Tuning a nanobody against a YozE family protein

How does a binder grip a surface that is both charged and greasy? The site on this YozE family protein from Lysinibacillus sets a run of aspartates beside a patch of aliphatic and aromatic residues, spread over helices and loops. Carboxylates are costly to take out of water unless they find new partners, while nonpolar groups reward a close fit. A binder has to meet both demands within a small area.

Target sequence: MTFKKWIQQFINEDSPRGDLAVDVRDDAPFPNSKIYREIYDYLSRVGASELYMQSFYRAWKTYKGEIK

Starting nanobody sequence: EVQLLESGGGLVQAGDSLRLSCAASGRSIQGRARGWFRQAPGKEREFVAAIKGIRGNTYYADSVKGRFTISRDNAKNTVYLQMNSLKPEDTAIYYCAANLRGSYDTVFIAEGYDYWGQGTQVTVSS

Structure prediction before any mutation:
């Protein structure tokens, strides 16, 4: 399961990862990837702020811990 | 929890420009839909402009296309409405709005937004 698919379960959560989930759902070019660097590079290229990147990193740590 | 605060309204003459700001506090909502609506006395609140998504797609009411520009500063969690060539019919209270958890997948109607600012008055004299 890619990060893009995994994050969708949080779409109703009132939290930074819930906000990210909705953003990812609405962003067709968002990388359908299991690779942190690919997603990070995409977010950096489209102008994600440092705070937005911190929200991504926290969600990524949970994703990595849940995917075997 | 998010709070929205508009600023930059005022009294100007027809043909002038103004720039409205909408700062969001609480957390980064960079990719969420942010919109501007306006309400003139005796009229219903109407859509003006919106910006949505990680890539920042923009949307405008026909009445403001070519005159108004919505933009954002992701580092400040702030959206802007640059209003050029202002007309007396642009006179209204301008509200910013955000859709964090709203049920509608549209930027064009007020029901698509679940957080609202208190509004800033823009008055354009002839």
């Amino acid at each position: 399961m890619t990060f893009k698919k995994w994050i969708q379960q949080f779409i109703n959560e009132d939290s930074p990862r819930g906000d990210l989930a909705v953003d990812v759902r609405d962003d067709a070019p968002f990388p359908n990837s299991k690779i942190y660097r690919e997603i990070y590079d995409y977010l950096s290229r489209v102008g994600a702020s440092e705070l937005y990147m911190q929200s991504f990193y926290r969600a990524w740590k949970t994703y990595k811990g849940e995917i075997k | 929890e998010v709070q929205l605060l508009e600023s930059g309204g005022g009294l100007v003459q027809a043909g002038d420009s103004l720039r409205l700001s909408c700062a969001a506090s609480g957390r980064s909502i960079q990719g969420r839909a942010r919109g501007w609506f306006r309400q003139a006395p005796g009229k219903e609140r109407e859509f003006v402009a919106a910006i949505k998504g990680i890539r920042g797609n923009t949307y405008y009411a026909d009445s403001v296309k070519g005159r108004f520009t919505i933009s954002r500063d992701n580092a400040k969690n702030t959206v802007y409405l640059q209003m050029n060539s202002l007309k007396p019919e642009d006179t209204a209270i301008y509200y910013c709005a955000a859709n964090l958890r709203g049920s509608y997948d549209t930027v064009f109607i007020a029901e698509g937004y679940d957080y609202w600012g208190q509004g800033t008055q823009v008055t354009v004299s002839s």

Residues are numbered sequentially along each chain, without an antibody numbering scheme. Every complex described here is a computed model, and every binding outcome is a prediction from such models, not a measurement.

In the starting model, the nanobody's CDR1 loop runs from the target's Asp14 and Asp19 to its Tyr52, CDR2 lies around the target's Asp27 and Val46, and CDR3 approaches its Asp14 and Asp26. Each variant carries one mutation in the nanobody and is compared with the current lead, the best design up to that point.

Variant 1. Mutating Ile54 to Tyr in CDR2 is predicted to diminish binding. The isoleucine rests against the target's Asp23, Asp27, Phe30, Leu43 and Val46, filling a hollow with both polar and nonpolar walls. With tyrosine, the model finds no reliable placement for the nanobody, so no new contacts can be read. A long, rigid ring may be too much for a space that suits a compact aliphatic group. Ile54 stays.

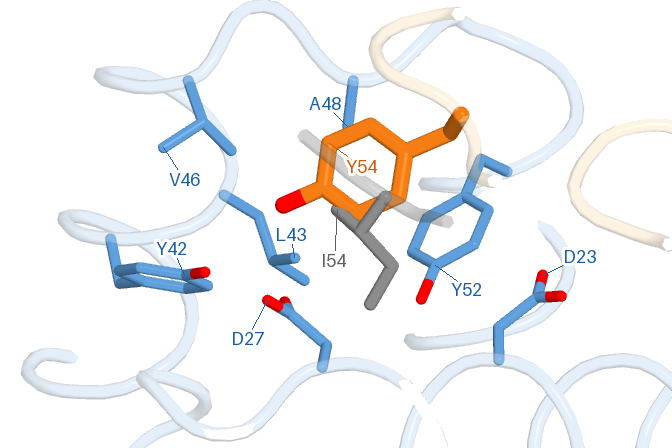
Ile54 to Tyr, with the old side chain in gray, the new one in orange and target residues, including Asp23, Asp27, Leu43 and Val46, in blue. These views use one predicted model apiece and draw its polar contacts as dashes; only those that persist from model to model count as bonds in the text.

Variant 2. Changing Gln30 to Ala in CDR1 is expected to hurt. The glutamine hydrogen-bonds to the backbone of the target's Gly47 and Ser49 and leans on its Ala48 and Tyr52. A methyl group cannot make those hydrogen bonds and covers far less surface, which probably explains why the variant's docking becomes uncertain. The starting design remains the current lead.

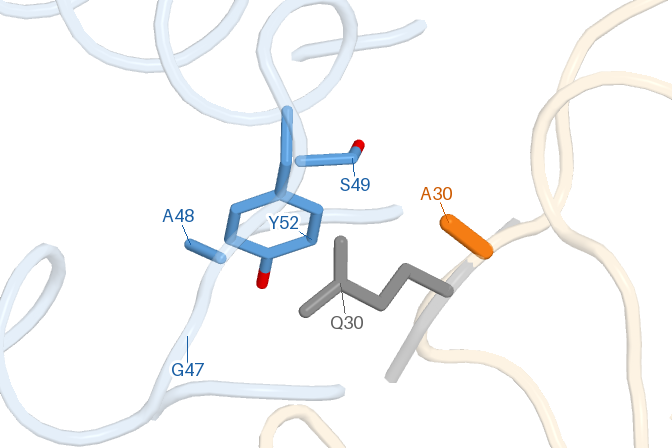
Gln30 to Ala, beside target residues Gly47, Ala48, Ser49 and Tyr52.

Variant 3. With Ser28 to Gly in CDR1, predicted binding is essentially unchanged. The serine only grazes the target's Asp19, Ser49, Leu51 and Tyr52, and glycine still brushes Asp19 and Leu51. Elsewhere, the nanobody's Arg32 switches its salt bridge from Asp23 to Asp19, its Gly102 gains a backbone hydrogen bond to the target's Arg25, and its Arg101 stops resting against Asp14. The serine side chain seems to contribute little, and these shifts bring no net gain. The mutation is not kept.

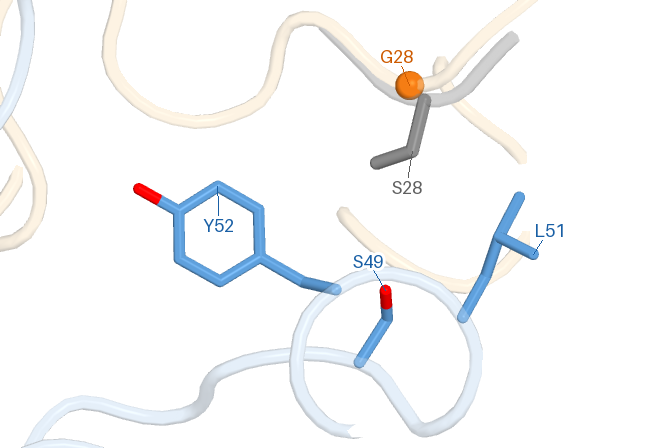
Ser28 to Gly, near target residues Ser49, Leu51 and Tyr52.

Variant 4. A variant with Arg55 to Phe in CDR2 is predicted to bind worse. The arginine forms a salt bridge with the target's Asp27 while lying against its Pro29 and Val46. Phenylalanine could in principle cover those nonpolar neighbors, but it has nothing to offer the carboxylate, and the complex is no longer modelled with confidence. The polar tip of the arginine appears to matter, so it is retained.

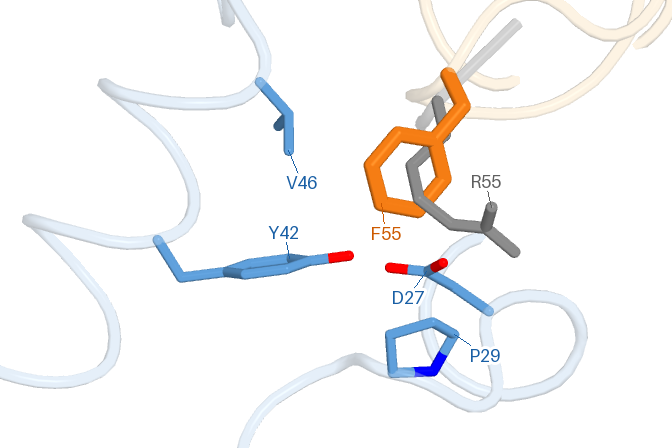
Arg55 to Phe, with target residues Asp27, Pro29, Tyr42 and Val46.

Variant 5. Replacing Gln30 with Phe in CDR1 is predicted to boost binding. The glutamine's hydrogen bonds to the target backbone give way to a ring that lies across the target's Val46, Gly47, Ala48 and Tyr52. The nanobody's Ile54 also gains contact with the target's Tyr42, and its Arg101 picks up a salt bridge to Asp19 and a hydrogen bond to the backbone of Glu13. Hydrogen bonds at a surface largely replace ones already made with water, so covering this nonpolar patch is plausibly worth more. This variant becomes the current lead.

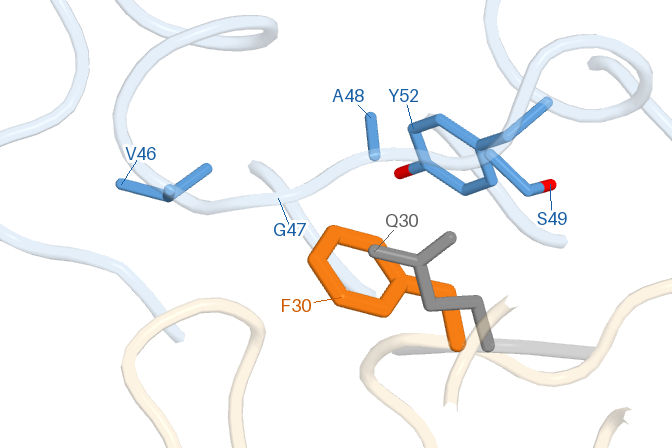
Gln30 to Phe, against target residues Val46, Gly47, Ala48 and Tyr52.

Variant 6. When Arg27 is mutated to Lys in CDR1, the modelled interface deteriorates sharply. The arginine forms salt bridges with the target's Asp14 and Asp19 and also lies against the latter. Lysine keeps the positive charge, yet the nanobody loses any well-defined position on the target. The likely difference is geometry: arginine's broad, flat guanidinium group can donate hydrogen bonds to separate carboxylates, a span that lysine's shorter side chain and compact amine manage poorly. Arg27 stays.

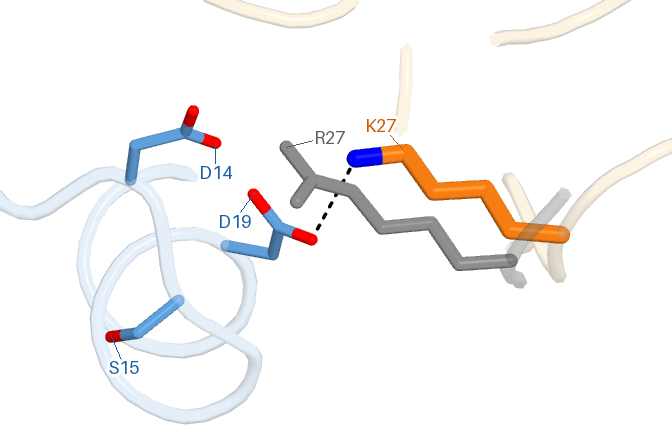
Arg27 to Lys, facing target residues Asp14, Ser15 and Asp19.

Variant 7. Mutating Ser28 to Thr in CDR1 is predicted to boost binding greatly. Where serine makes only glancing contacts, threonine settles against the target's Tyr52, which the nanobody's Phe30 also touches. The added methyl group probably supplies packing that neither serine nor glycine can, and branching near the backbone may steady the loop. The nanobody's Arg32 gives up its salt bridge with Asp23, a loss the design evidently absorbs. The current lead now carries Thr28 and Phe30.

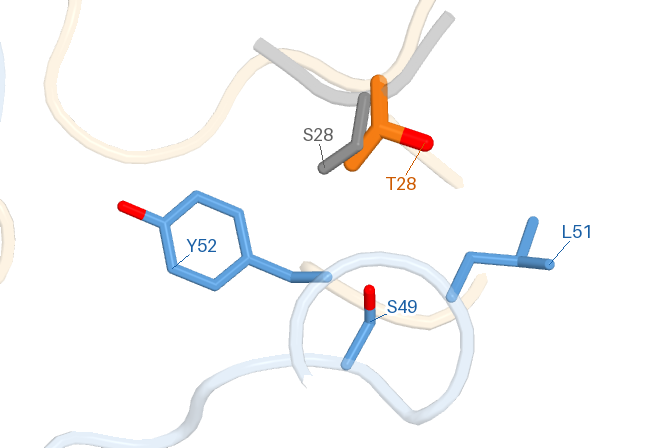
Ser28 to Thr, with target residues Ser49, Leu51 and Tyr52.

Variant 8. Predicted binding is reduced by Arg55 to Lys in CDR2. Lysine preserves the arginine's contact with the target's Pro29 but loses the salt bridge to its Asp27. Taken with the phenylalanine variant, this suggests that neither bulk nor charge alone is enough here, and that arginine's reach and hydrogen-bonding pattern both count. The current lead is unchanged.

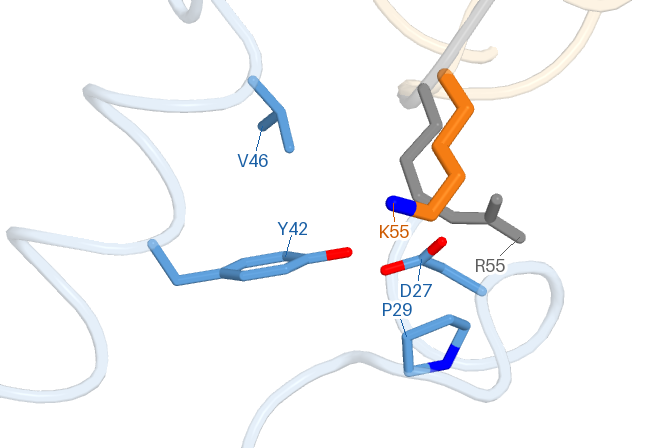
Arg55 to Lys, beside target residues Asp27 and Pro29.

Variant 9. Exchanging Ile54 for Leu in CDR2 leaves predicted binding about the same. Both isomers touch the target's Asp23 and Asp27, but leucine trades contact with its Tyr42 and Val46 for contact with the target's own Phe30. The hollow seems to accept aliphatic side chains of this size with either branching pattern, in contrast to the larger tyrosine. With nothing gained, isoleucine is kept.

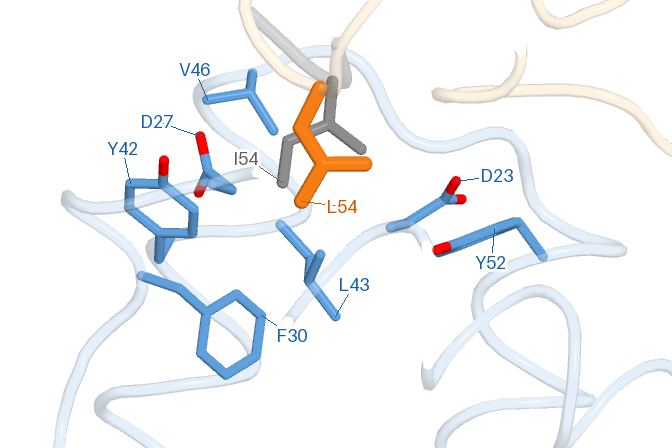
Ile54 to Leu, among target residues Asp23, Asp27, Phe30, Tyr42 and Val46.

Variant 10. The mutation Gly31 to Pro in CDR1 is expected to hurt badly. The glycine's backbone hydrogen-bonds to the target's Asp23. Proline has no amide hydrogen to donate, and its ring both adds bulk and restricts the backbone. Any of these could disturb the loop, and the model cannot distinguish among them because it no longer settles on a binding mode. Gly31 stays.

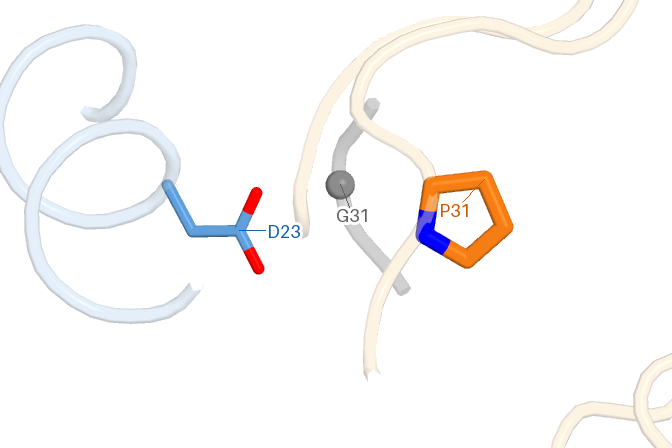
Gly31 to Pro near the target's Asp23, with the variant laid onto the earlier design's pose.

Variant 11. With Arg27 to Asp in CDR1, the nanobody is predicted to bind far worse. The mutation removes the cation that pairs with the target's Asp14 and Asp19 and puts a short, negatively charged side chain in its place. No dependable complex emerges. Repulsion is a likely contributor, although the lysine variant suggests that losing the guanidinium group is very costly by itself. The arginine is again retained.

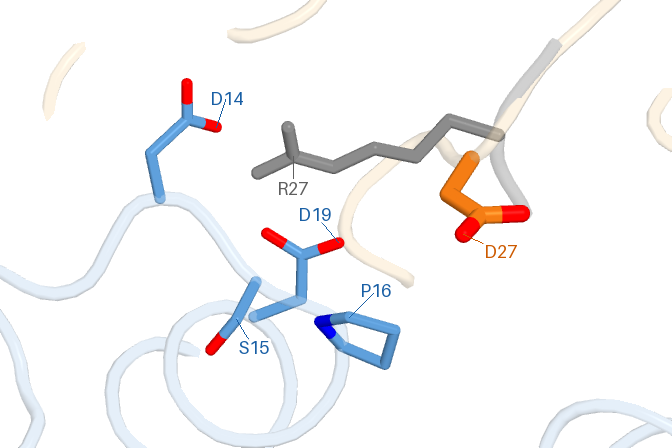
Arg27 to Asp near target residues Asp14 and Asp19, with the variant superimposed on the earlier design's pose.

Variant 12. Changing the nanobody's Phe30 to His in CDR1 is predicted to diminish binding severely. Phenylalanine covers the target's Val46, Gly47, Ala48 and Tyr52, whereas the histidine variant cannot be placed with confidence. Histidine is also flat and aromatic, but it is smaller and its ring nitrogens need polar partners. The patch appears to reward a broad nonpolar face more than aromaticity as such. Phe30 stays.

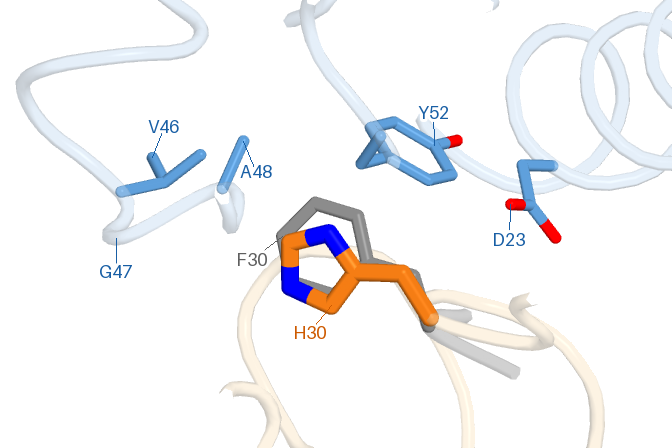
Phe30 to His, with target residues Val46, Gly47, Ala48 and Tyr52.

Variant 13. Mutating Arg32 to Ala in CDR1 makes little difference to predicted binding. The arginine has a salt bridge to the target's Asp19, contact with its Val22 and a backbone hydrogen bond to its Asp23, while alanine merely skims Asp23. The contacts do not explain why so much can be lost so cheaply, though the nanobody's Arg27 may already satisfy Asp19. A salt bridge seen in a model is not necessarily one the complex depends on. The mutation is not carried forward.

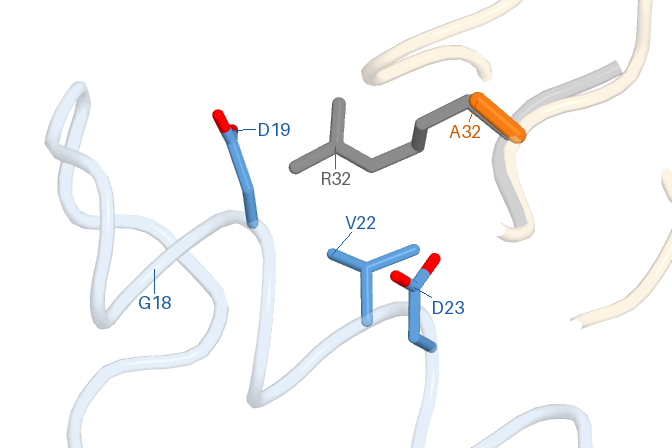
Arg32 to Ala, near target residues Asp19, Val22 and Asp23.

Variant 14. Predicted binding is improved by Gly102 to Ala in CDR3. Neither residue makes a consistent contact with the target, so contacts do not account for the gain. Alanine allows fewer backbone conformations than glycine and might hold the loop in a favorable shape, but that is conjecture. Ala102 joins Thr28 and Phe30 in the current lead.

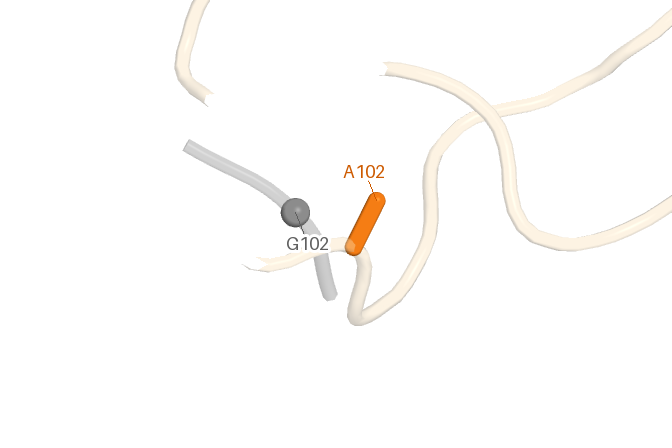
Gly102 to Ala, with no target residue close enough to be drawn.

Variant 15. On mutating Arg101 to Tyr in CDR3, the modelled interface deteriorates greatly. In the current lead this arginine has no persistent partner on the target. Tyrosine adds a hydrogen bond to the target's Asp14, while the nanobody's Arg32 loses its backbone hydrogen bond to Asp23. These changes hardly explain so large a drop, since the Ala32 variant also lacks that backbone bond. Arg101 may provide longer-range attraction to the acidic surface or help shape CDR3, and it is kept.

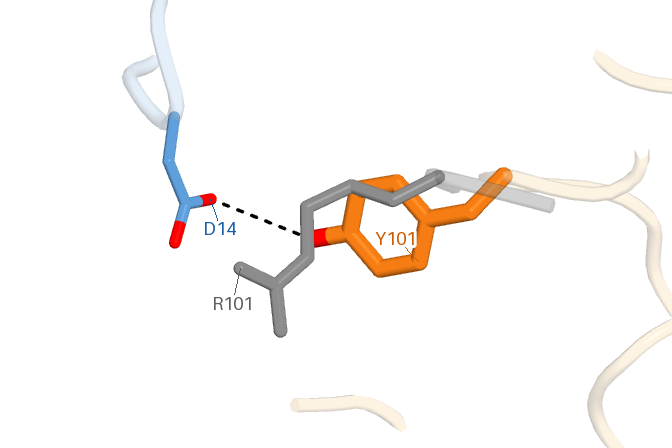
Arg101 to Tyr, beside the target's Asp14.

Variant 16. Replacing the nanobody's Phe30 with Ala in CDR1 is expected to hurt a great deal. A methyl group cannot stand in for the ring over the target's Val46, Gly47, Ala48 and Tyr52, and the model loses a clear docking arrangement. Alanine is nonpolar, yet it falls short of both glutamine and phenylalanine here, which suggests that the side chain also needs enough size to reach the patch. The current lead stands.

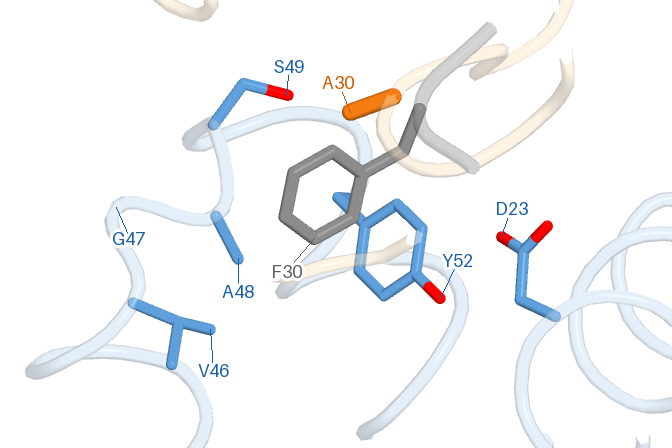
Phe30 to Ala, with target residues Val46, Gly47, Ala48 and Tyr52.

The best design overall combines Ser28 to Thr, Gln30 to Phe and Gly102 to Ala. Its interface is modelled with confidence, and it is predicted to bind far better than the starting nanobody.

Final nanobody sequence: EVQLLESGGGLVQAGDSLRLSCAASGRTIFGRARGWFRQAPGKEREFVAAIKGIRGNTYYADSVKGRFTISRDNAKNTVYLQMNSLKPEDTAIYYCAANLRASYDTVFIAEGYDYWGQGTQVTVSS

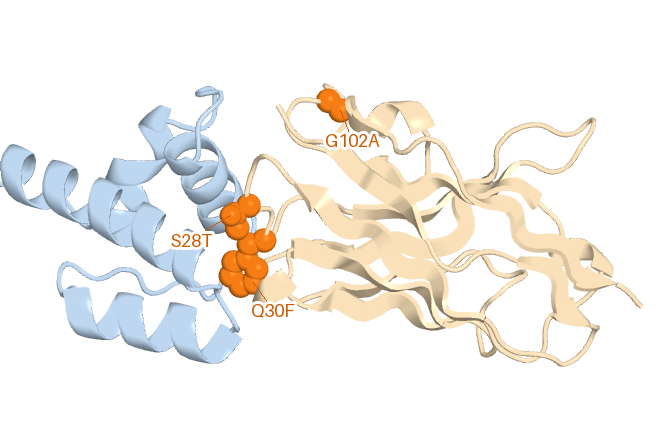
The whole final complex, with the target in pale blue, the nanobody in pale orange and the side chains that differ from the start as orange spheres.

What does this target want from a binder? The predictions favor a CDR1 that serves both halves of the site. On the acidic side, that means arginine at position 27, bridging the target's Asp14 and Asp19, and glycine at 31, with its backbone available to the target's Asp23. On the nonpolar side, it means threonine at 28 against the target's Tyr52 and phenylalanine at 30 across its Val46, Gly47, Ala48 and Tyr52.

In CDR2, the predictions favor isoleucine or leucine at 54 and arginine at 55, which in the final model lies against the target's Asp27 and Pro29 and hydrogen-bonds to its Tyr42. In CDR3 they favor Arg101 and Ala102, although neither holds a direct contact in that model. Position 32 tolerates alanine despite the arginine's contacts. The hydrogen bond from the nanobody's framework Asn74 to the backbone of the target's Gly47 is untested, as is the like-charge approach of its Asp105 to the target's Asp26.

The models argue against treating lysine as a substitute for arginine at 27 or 55, and against an acid at 27, alanine or histidine at 30, proline at 31, and the aromatic replacements tried at 54, 55 and 101. Overall, they favor well-placed arginines toward the aspartates and snug nonpolar cover around the target's Tyr52.